Binder design against a bacterial pyridoxamine 5'-phosphate oxidase family protein

Target sequence: MGATERPMRRKEYEVTDTAVIRHILGRATLCRVAMVDGSEPYLVTMNCGWDGEHLLLHGAIQGRKLDILHANPRVCVEVDEDVQLVFGATGEECTANYVTVIGTGTVSFVLDSSAKNRDLNVIIGQCHPGVPKEVFPDEALSRVVVLEVQFDHLSCKAKGTTPRP

Starting binder, a 64-residue minibinder: SELQRAIDAVDLEKIAEYLQKHPEEVTNDVIIQVFFAGSQDDDEDAMEEKQKIFEIRREAQKNR

All structures here are computed, and whether a change strengthens, weakens or preserves binding is likewise predicted rather than measured.

Round 1. As a result of M47→P, predicted affinity is lost. In the binder's fourth helix, methionine rests against target M46, whereas proline meets target L30 and T45. Binder I31 and S39 gain contacts, but binder Q51 loses its hydrogen bond to target N47. That loss, or proline's poor fit to a helix, may explain the decline, and the starting binder remains the working design.

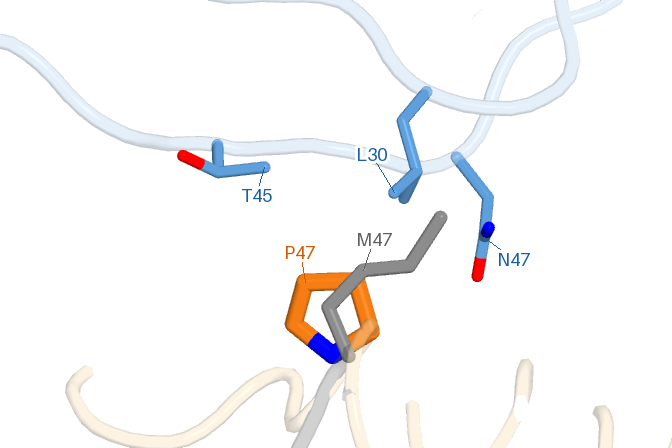
M47→P near target L30, T45 and N47, with the old binder laid onto the new pose, the old side chain gray, the new one orange and target residues blue. These views use one predicted model apiece and draw its polar contacts as dashes; the description keeps to bonds found in a majority of the models.

Round 2. D41→R appears beneficial to predicted binding. The aspartate, in a binder loop, lies against target G63 and forms a salt bridge with target K65, while arginine finds no lasting partner. The benefit is probably indirect: binder S39 now makes a backbone hydrogen bond with target A60, and binder M47 reaches target L30. R41 enters the working design.

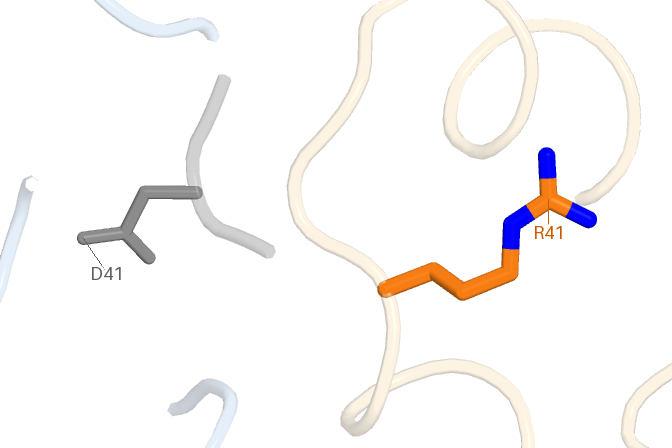
D41→R, with the old binder laid onto the new pose and no target residue close enough to be drawn.

Round 3. Binding by the F35→S, M47→Y variant is predicted to trail that of the working design by far, and no reliable complex emerges. F35, in the binder's third helix, normally sits against target H58, L120, I123 and I124, and M47 covers target L30, T45 and M46. Serine would leave the first, largely hydrophobic patch unfilled, but the effects cannot be separated. Both changes are dropped.

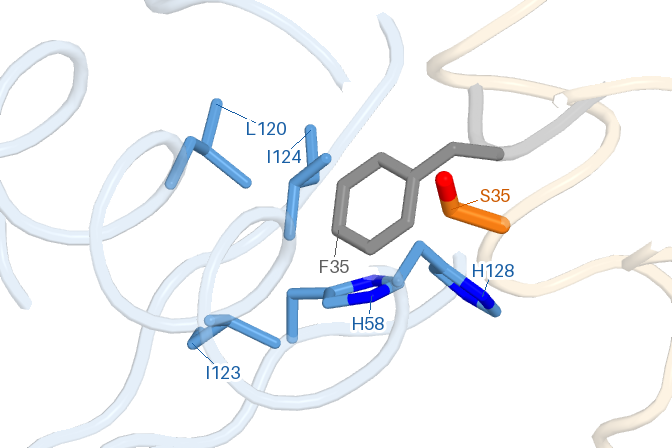
F35→S with target H58, L120, I123, I124 and H128.

Round 4. With M47→P in place, now alongside R41, the target is predicted to be engaged less well. Methionine's contacts with target L30, T45 and M46 vanish, and binder Q51 also leaves L30. The salt bridge to target K65 passes from binder D42 to D43, while binder Q40 and E44 find new partners. These gains apparently cannot replace the lost hydrophobic cover, so methionine stays.

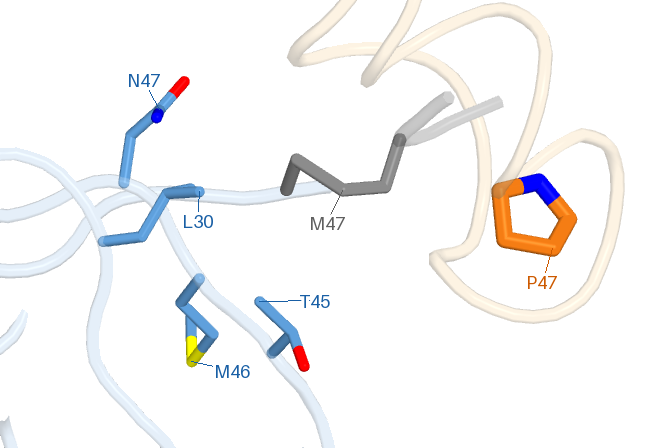
M47→P with target L30, T45, M46 and N47.

Round 5. For R58→K, no appreciable effect on affinity is expected. This fourth-helix arginine only grazes target C127, and lysine keeps the charge without any persistent contact. Binder M47 slips off target T45 at no evident cost. The position seems peripheral, and the working design keeps arginine.

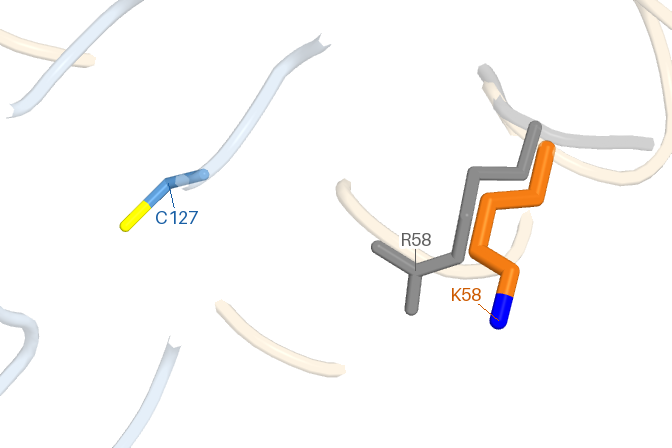
R58→K beside target C127.

Round 6. Per the model, binding after I31→M and F35→Y moves sharply downward, leaving no trustworthy pose. In the working design, binder I31 leans on target H128 and F35 fills the hydrophobic patch around target I124. A flexible methionine or an added hydroxyl could each disturb this face of the third helix, and neither is retained.

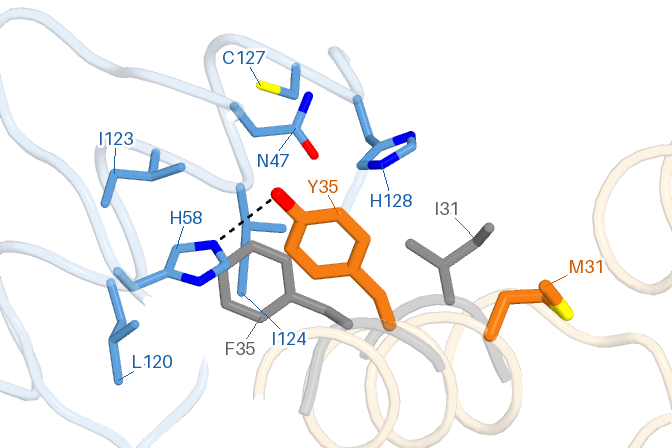
I31→M and F35→Y with target H58, L120, I123, I124 and H128.

Round 7. As a result of F36→N, much of the predicted affinity is lost, and the binder cannot be placed with confidence. The phenylalanine, also in the third helix, nestles among target L120, F136, A140 and V144. A small polar amide is probably a poor substitute in such nonpolar surroundings, so F36 remains.

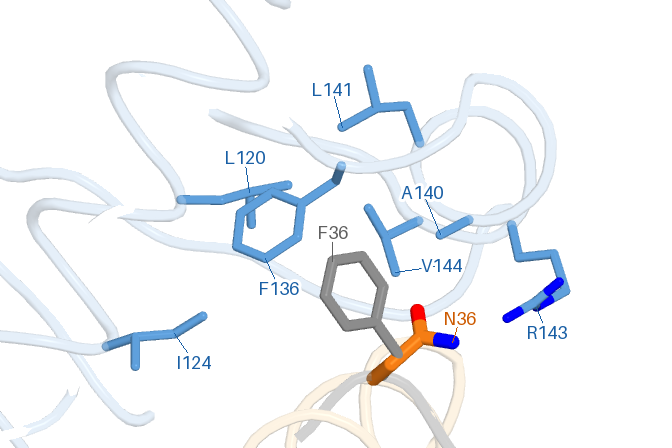
F36→N laid onto the earlier design's pose, with target L120, F136, A140 and V144.

Round 8. Q40→I appears detrimental to computed binding. Glutamine in the binder's third helix brushes target A60 and R143, and isoleucine brushes only A60. Binder S39 gains a hydrogen bond to target H58, while M47 loses target T45. These small shifts do not clearly explain the result, though isoleucine finds little to bury itself against. Glutamine stays.

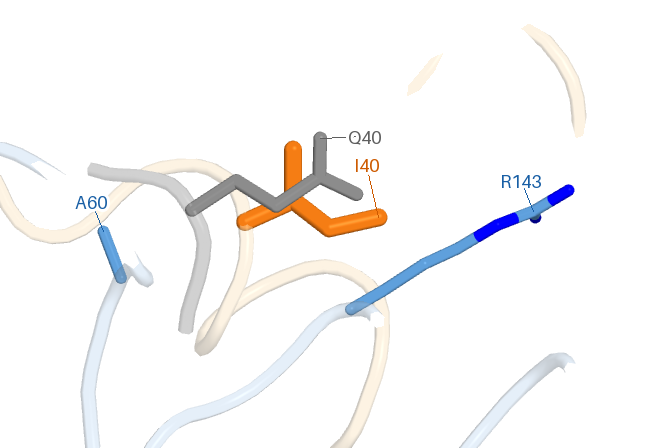
Q40→I near target A60 and R143.

Round 9. Binding by the I31→L variant is predicted to fall short of the working design's. Both isomers rest on target H128, so the contacts offer no explanation. The branching of isoleucine may simply fit better, and it is kept.

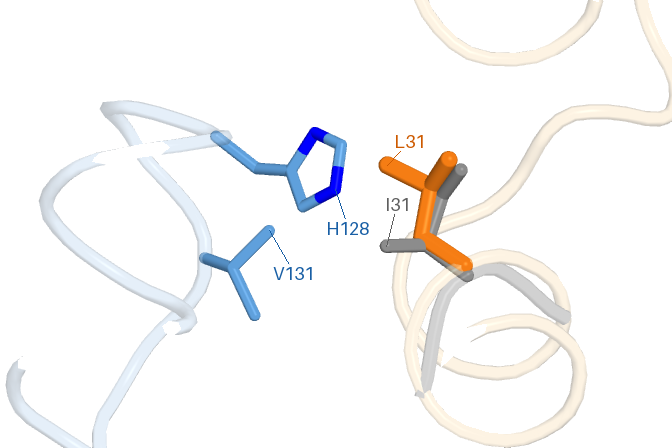
I31→L with target H128 and V131.

Round 10. With F35→Y alone in place, modelled engagement of the target is worse. Tyrosine keeps target H58 and I124 and hydrogen-bonds to target H128, but gives up target L120 and I123. Binder S39 gains a bond to H58, and M47 loses target L30. The hydroxyl seems to draw the ring out of its hydrophobic seat, so phenylalanine stays. The decline is milder than in round 6, suggesting that I31→M added to the damage there.

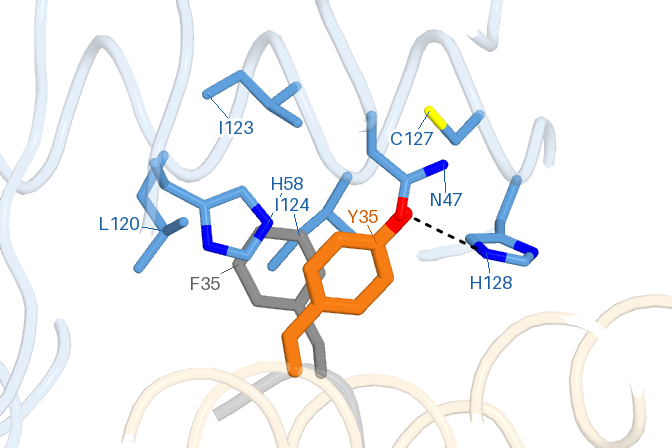
F35→Y with target H58, L120, I123, I124 and H128.

Round 11. The expected effect of M47→E with Q51→R on affinity is detrimental. Methionine lies across target L30, T45 and M46, and glutamine touches L30 and hydrogen-bonds to target N47. Neither charged replacement holds on to the target, which probably outweighs new hydrogen bonds from binder N28 to the target G130 backbone and from S39 to target H58. The pair is discarded.

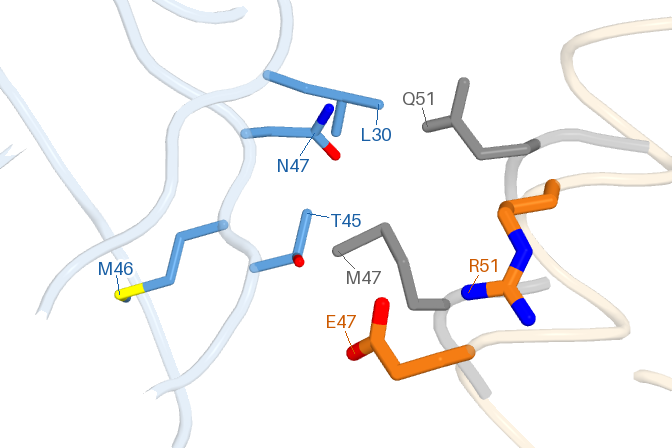
M47→E and Q51→R with target L30, T45, M46 and N47.

Round 12. Per the model, binding after F35→Y and Q40→W drops steeply. Tyrosine again trades target L120 and I123 for H128, and binder M47 again leaves target L30. Tryptophan lies against target I61 and R143, where glutamine made only glancing contact, and binder D42 touches target K65. Since tyrosine alone costs less, the bulky indole seems to add a penalty that its contacts do not reveal. Neither change is kept.

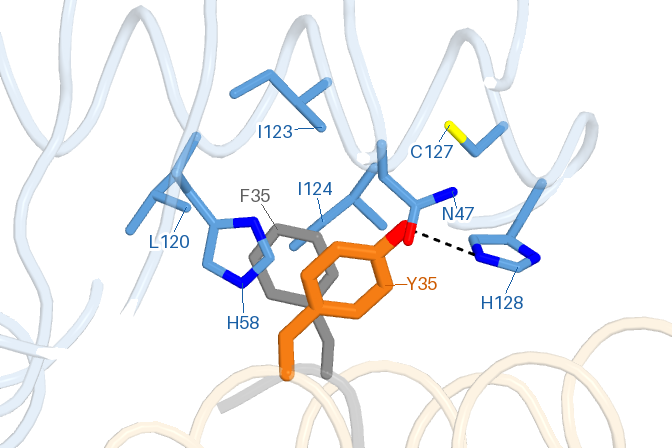
F35→Y in the double variant, with target H58, L120, I123, I124 and H128.

Round 13. As a result of M47→P and E48→F, predicted affinity is gained. Proline retains only target T45 of methionine's partners, but phenylalanine covers target L30 and T45, where the fourth-helix glutamate had no stable contact. Binder Q51 gains a hydrogen bond to target T29, and R57 settles on target H128. Proline alone is unfavorable in round 4, so the ring probably supplies the hydrophobic cover it lacks, although F48 is not tried by itself. Both join the working design.

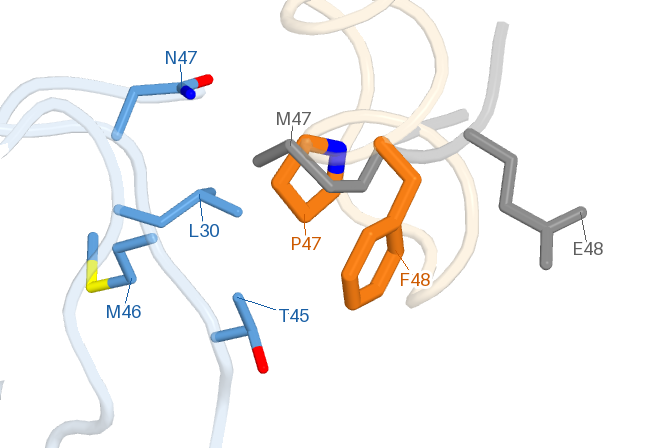
M47→P and E48→F with target L30, T45, M46 and N47.

Round 14. R57→L with Q61→H appears to weaken modelled binding. Both sit in the binder's fourth helix. Leucine keeps arginine's contact with target H128 but not its hydrogen bond to the target P129 backbone. Histidine, replacing a glutamine that hardly reached P129, takes up that bond and touches H128. Binder I31 gains target V131, but F48 loses target T45 and Q51 its bond to target T29, which may be the real cost. The working design is unchanged.

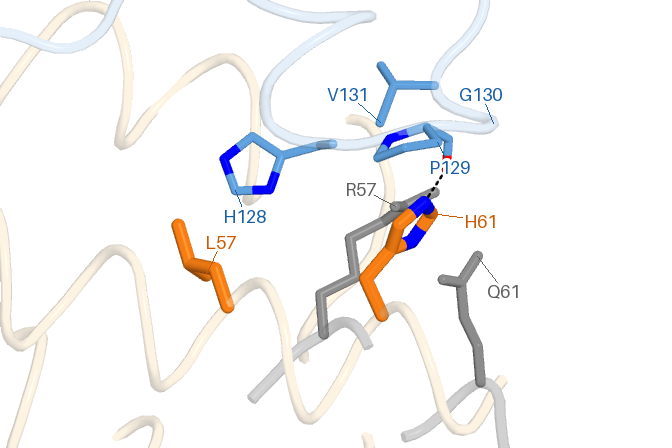
R57→L and Q61→H along target H128, P129, G130 and V131.

Round 15. Binding by the I31→F, F36→M variant is predicted to lag far behind the working design. The ring at 31 extends beyond target H128 to I124 and V131, while methionine keeps target L120 and F136 and exchanges A140 for V144. Binder K50 and R57 gain hydrogen bonds, but N28, F35 and F54 lose target V131, L120 and H128, respectively. Crowding at 31 or the missing ring at 36 could be responsible, and both changes are set aside.

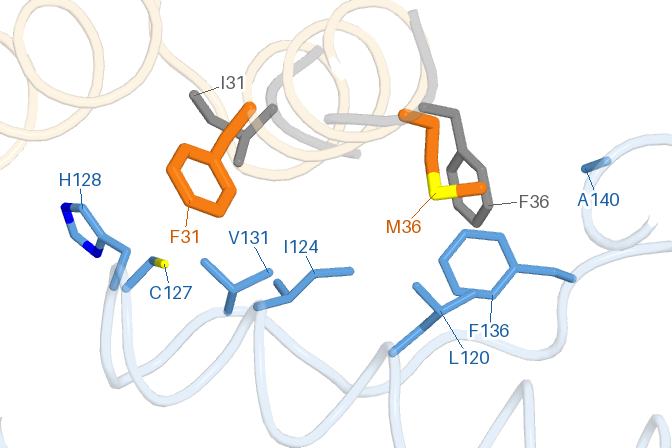
I31→F and F36→M with target L120, I124, H128, V131 and F136.

Round 16. With K50→T in place, the target is predicted to be engaged far more weakly. The fourth-helix lysine lies along target N47, whereas threonine only skims N47 and target H128. Binder I31 gains target V131, and R57 loses its bond to the target P129 backbone. Threonine's short reach and low helix propensity may contribute, though the contacts hardly account for so large a fall. Lysine stays.

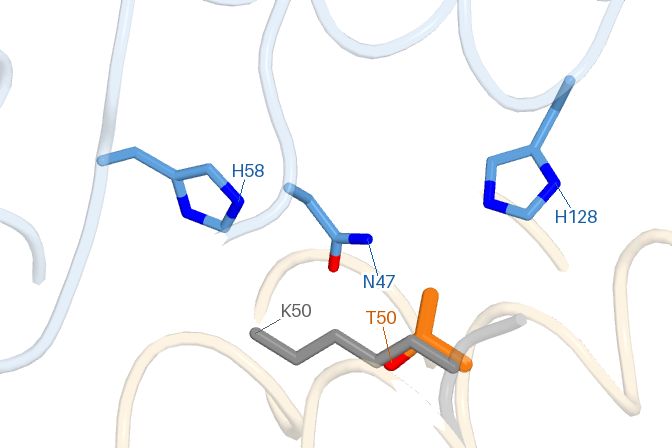
K50→T with target N47, H58 and H128.

Round 17. The expected effect of R57→Y on affinity is beneficial. Arginine rests on target H128 and bonds to the P129 backbone; tyrosine spans target H128 and V131 and bonds to the V131 backbone instead. Binder P47 also gains contact with target M46 and a backbone hydrogen bond to target N47. A flat ring with a polar tip seems to suit this target loop, which offers both nonpolar surface and exposed backbone. Y57 is carried forward.

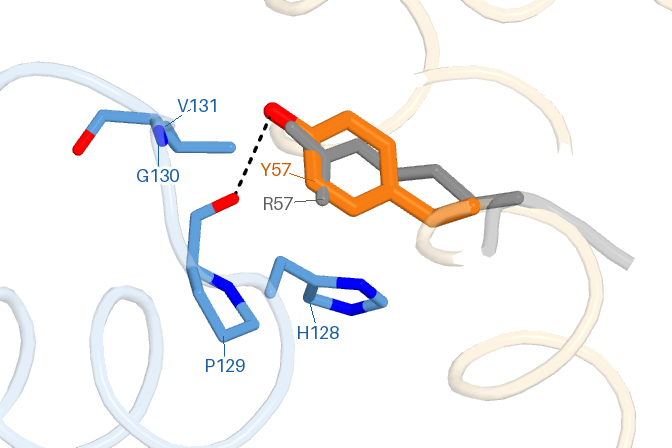
R57→Y along target H128, P129, G130 and V131.

Round 18. Per the model, binding after N28→D and F35→N moves strongly downward. Aspartate in the third helix preserves asparagine's contacts with target V131 and P132. At 35, asparagine keeps only target I124 and bonds to target H128, abandoning H58, L120 and I123. Binder P47 loses its bond to target N47, and Q51 no longer rests on target T29. The vacated hydrophobic patch is the likelier cause, although the new charge at 28 may contribute. Neither change is adopted.

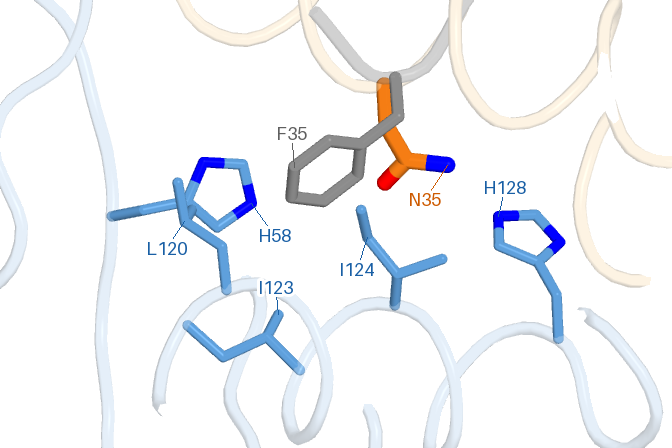
F35→N with target H58, L120, I123, I124 and H128.

The best design overall is that of round 17, carrying D41→R, M47→P, E48→F and R57→Y. It has a confidently modelled interface and is predicted to bind far better than the starting binder.

Final sequence: SELQRAIDAVDLEKIAEYLQKHPEEVTNDVIIQVFFAGSQRDDEDAPFEKQKIFEIYREAQKNR

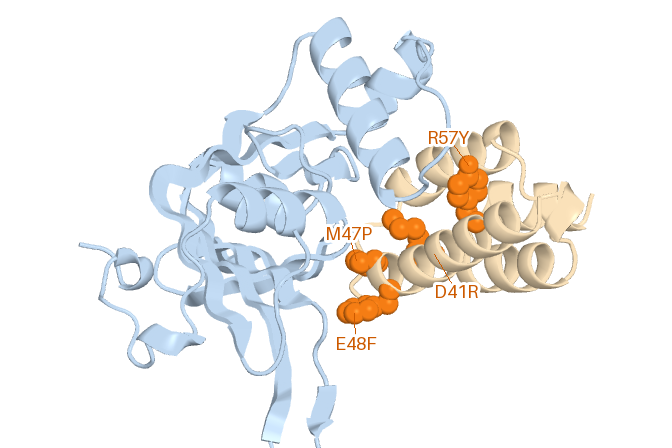
The final complex, with the target pale blue, the binder pale orange and the side chains that differ from the start as orange spheres.

The predictions favor a hydrophobic center on the binder's third helix: F35 against target H58, L120, I123 and I124, and F36 against target L120, F136, A140 and V144. Around them, isoleucine is preferred at 31 beside target H128, while binder N28 and I32 flank target V131 and S39 bonds to the target A60 backbone. In the adjoining binder loop, arginine at 41 is favored over aspartate despite having no direct partner.

On the fourth helix, they favor nonpolar cover for target L30 and T45, best supplied by F48 together with P47. Binder Q51 provides hydrogen bonds to target T29, the long K50 reaches target N47, and the aromatic F54 and Y57 meet target H128, with tyrosine also bonding to the V131 backbone.

The predictions disfavor polar replacements at 35 or 36, even tyrosine at 35, along with hydrophobic bulk at 40, threonine at 50, charges at 47 and 51 together, and proline at 47 without the neighboring ring. New hydrogen bonds seem not to repay the loss of hydrophobic packing on this target.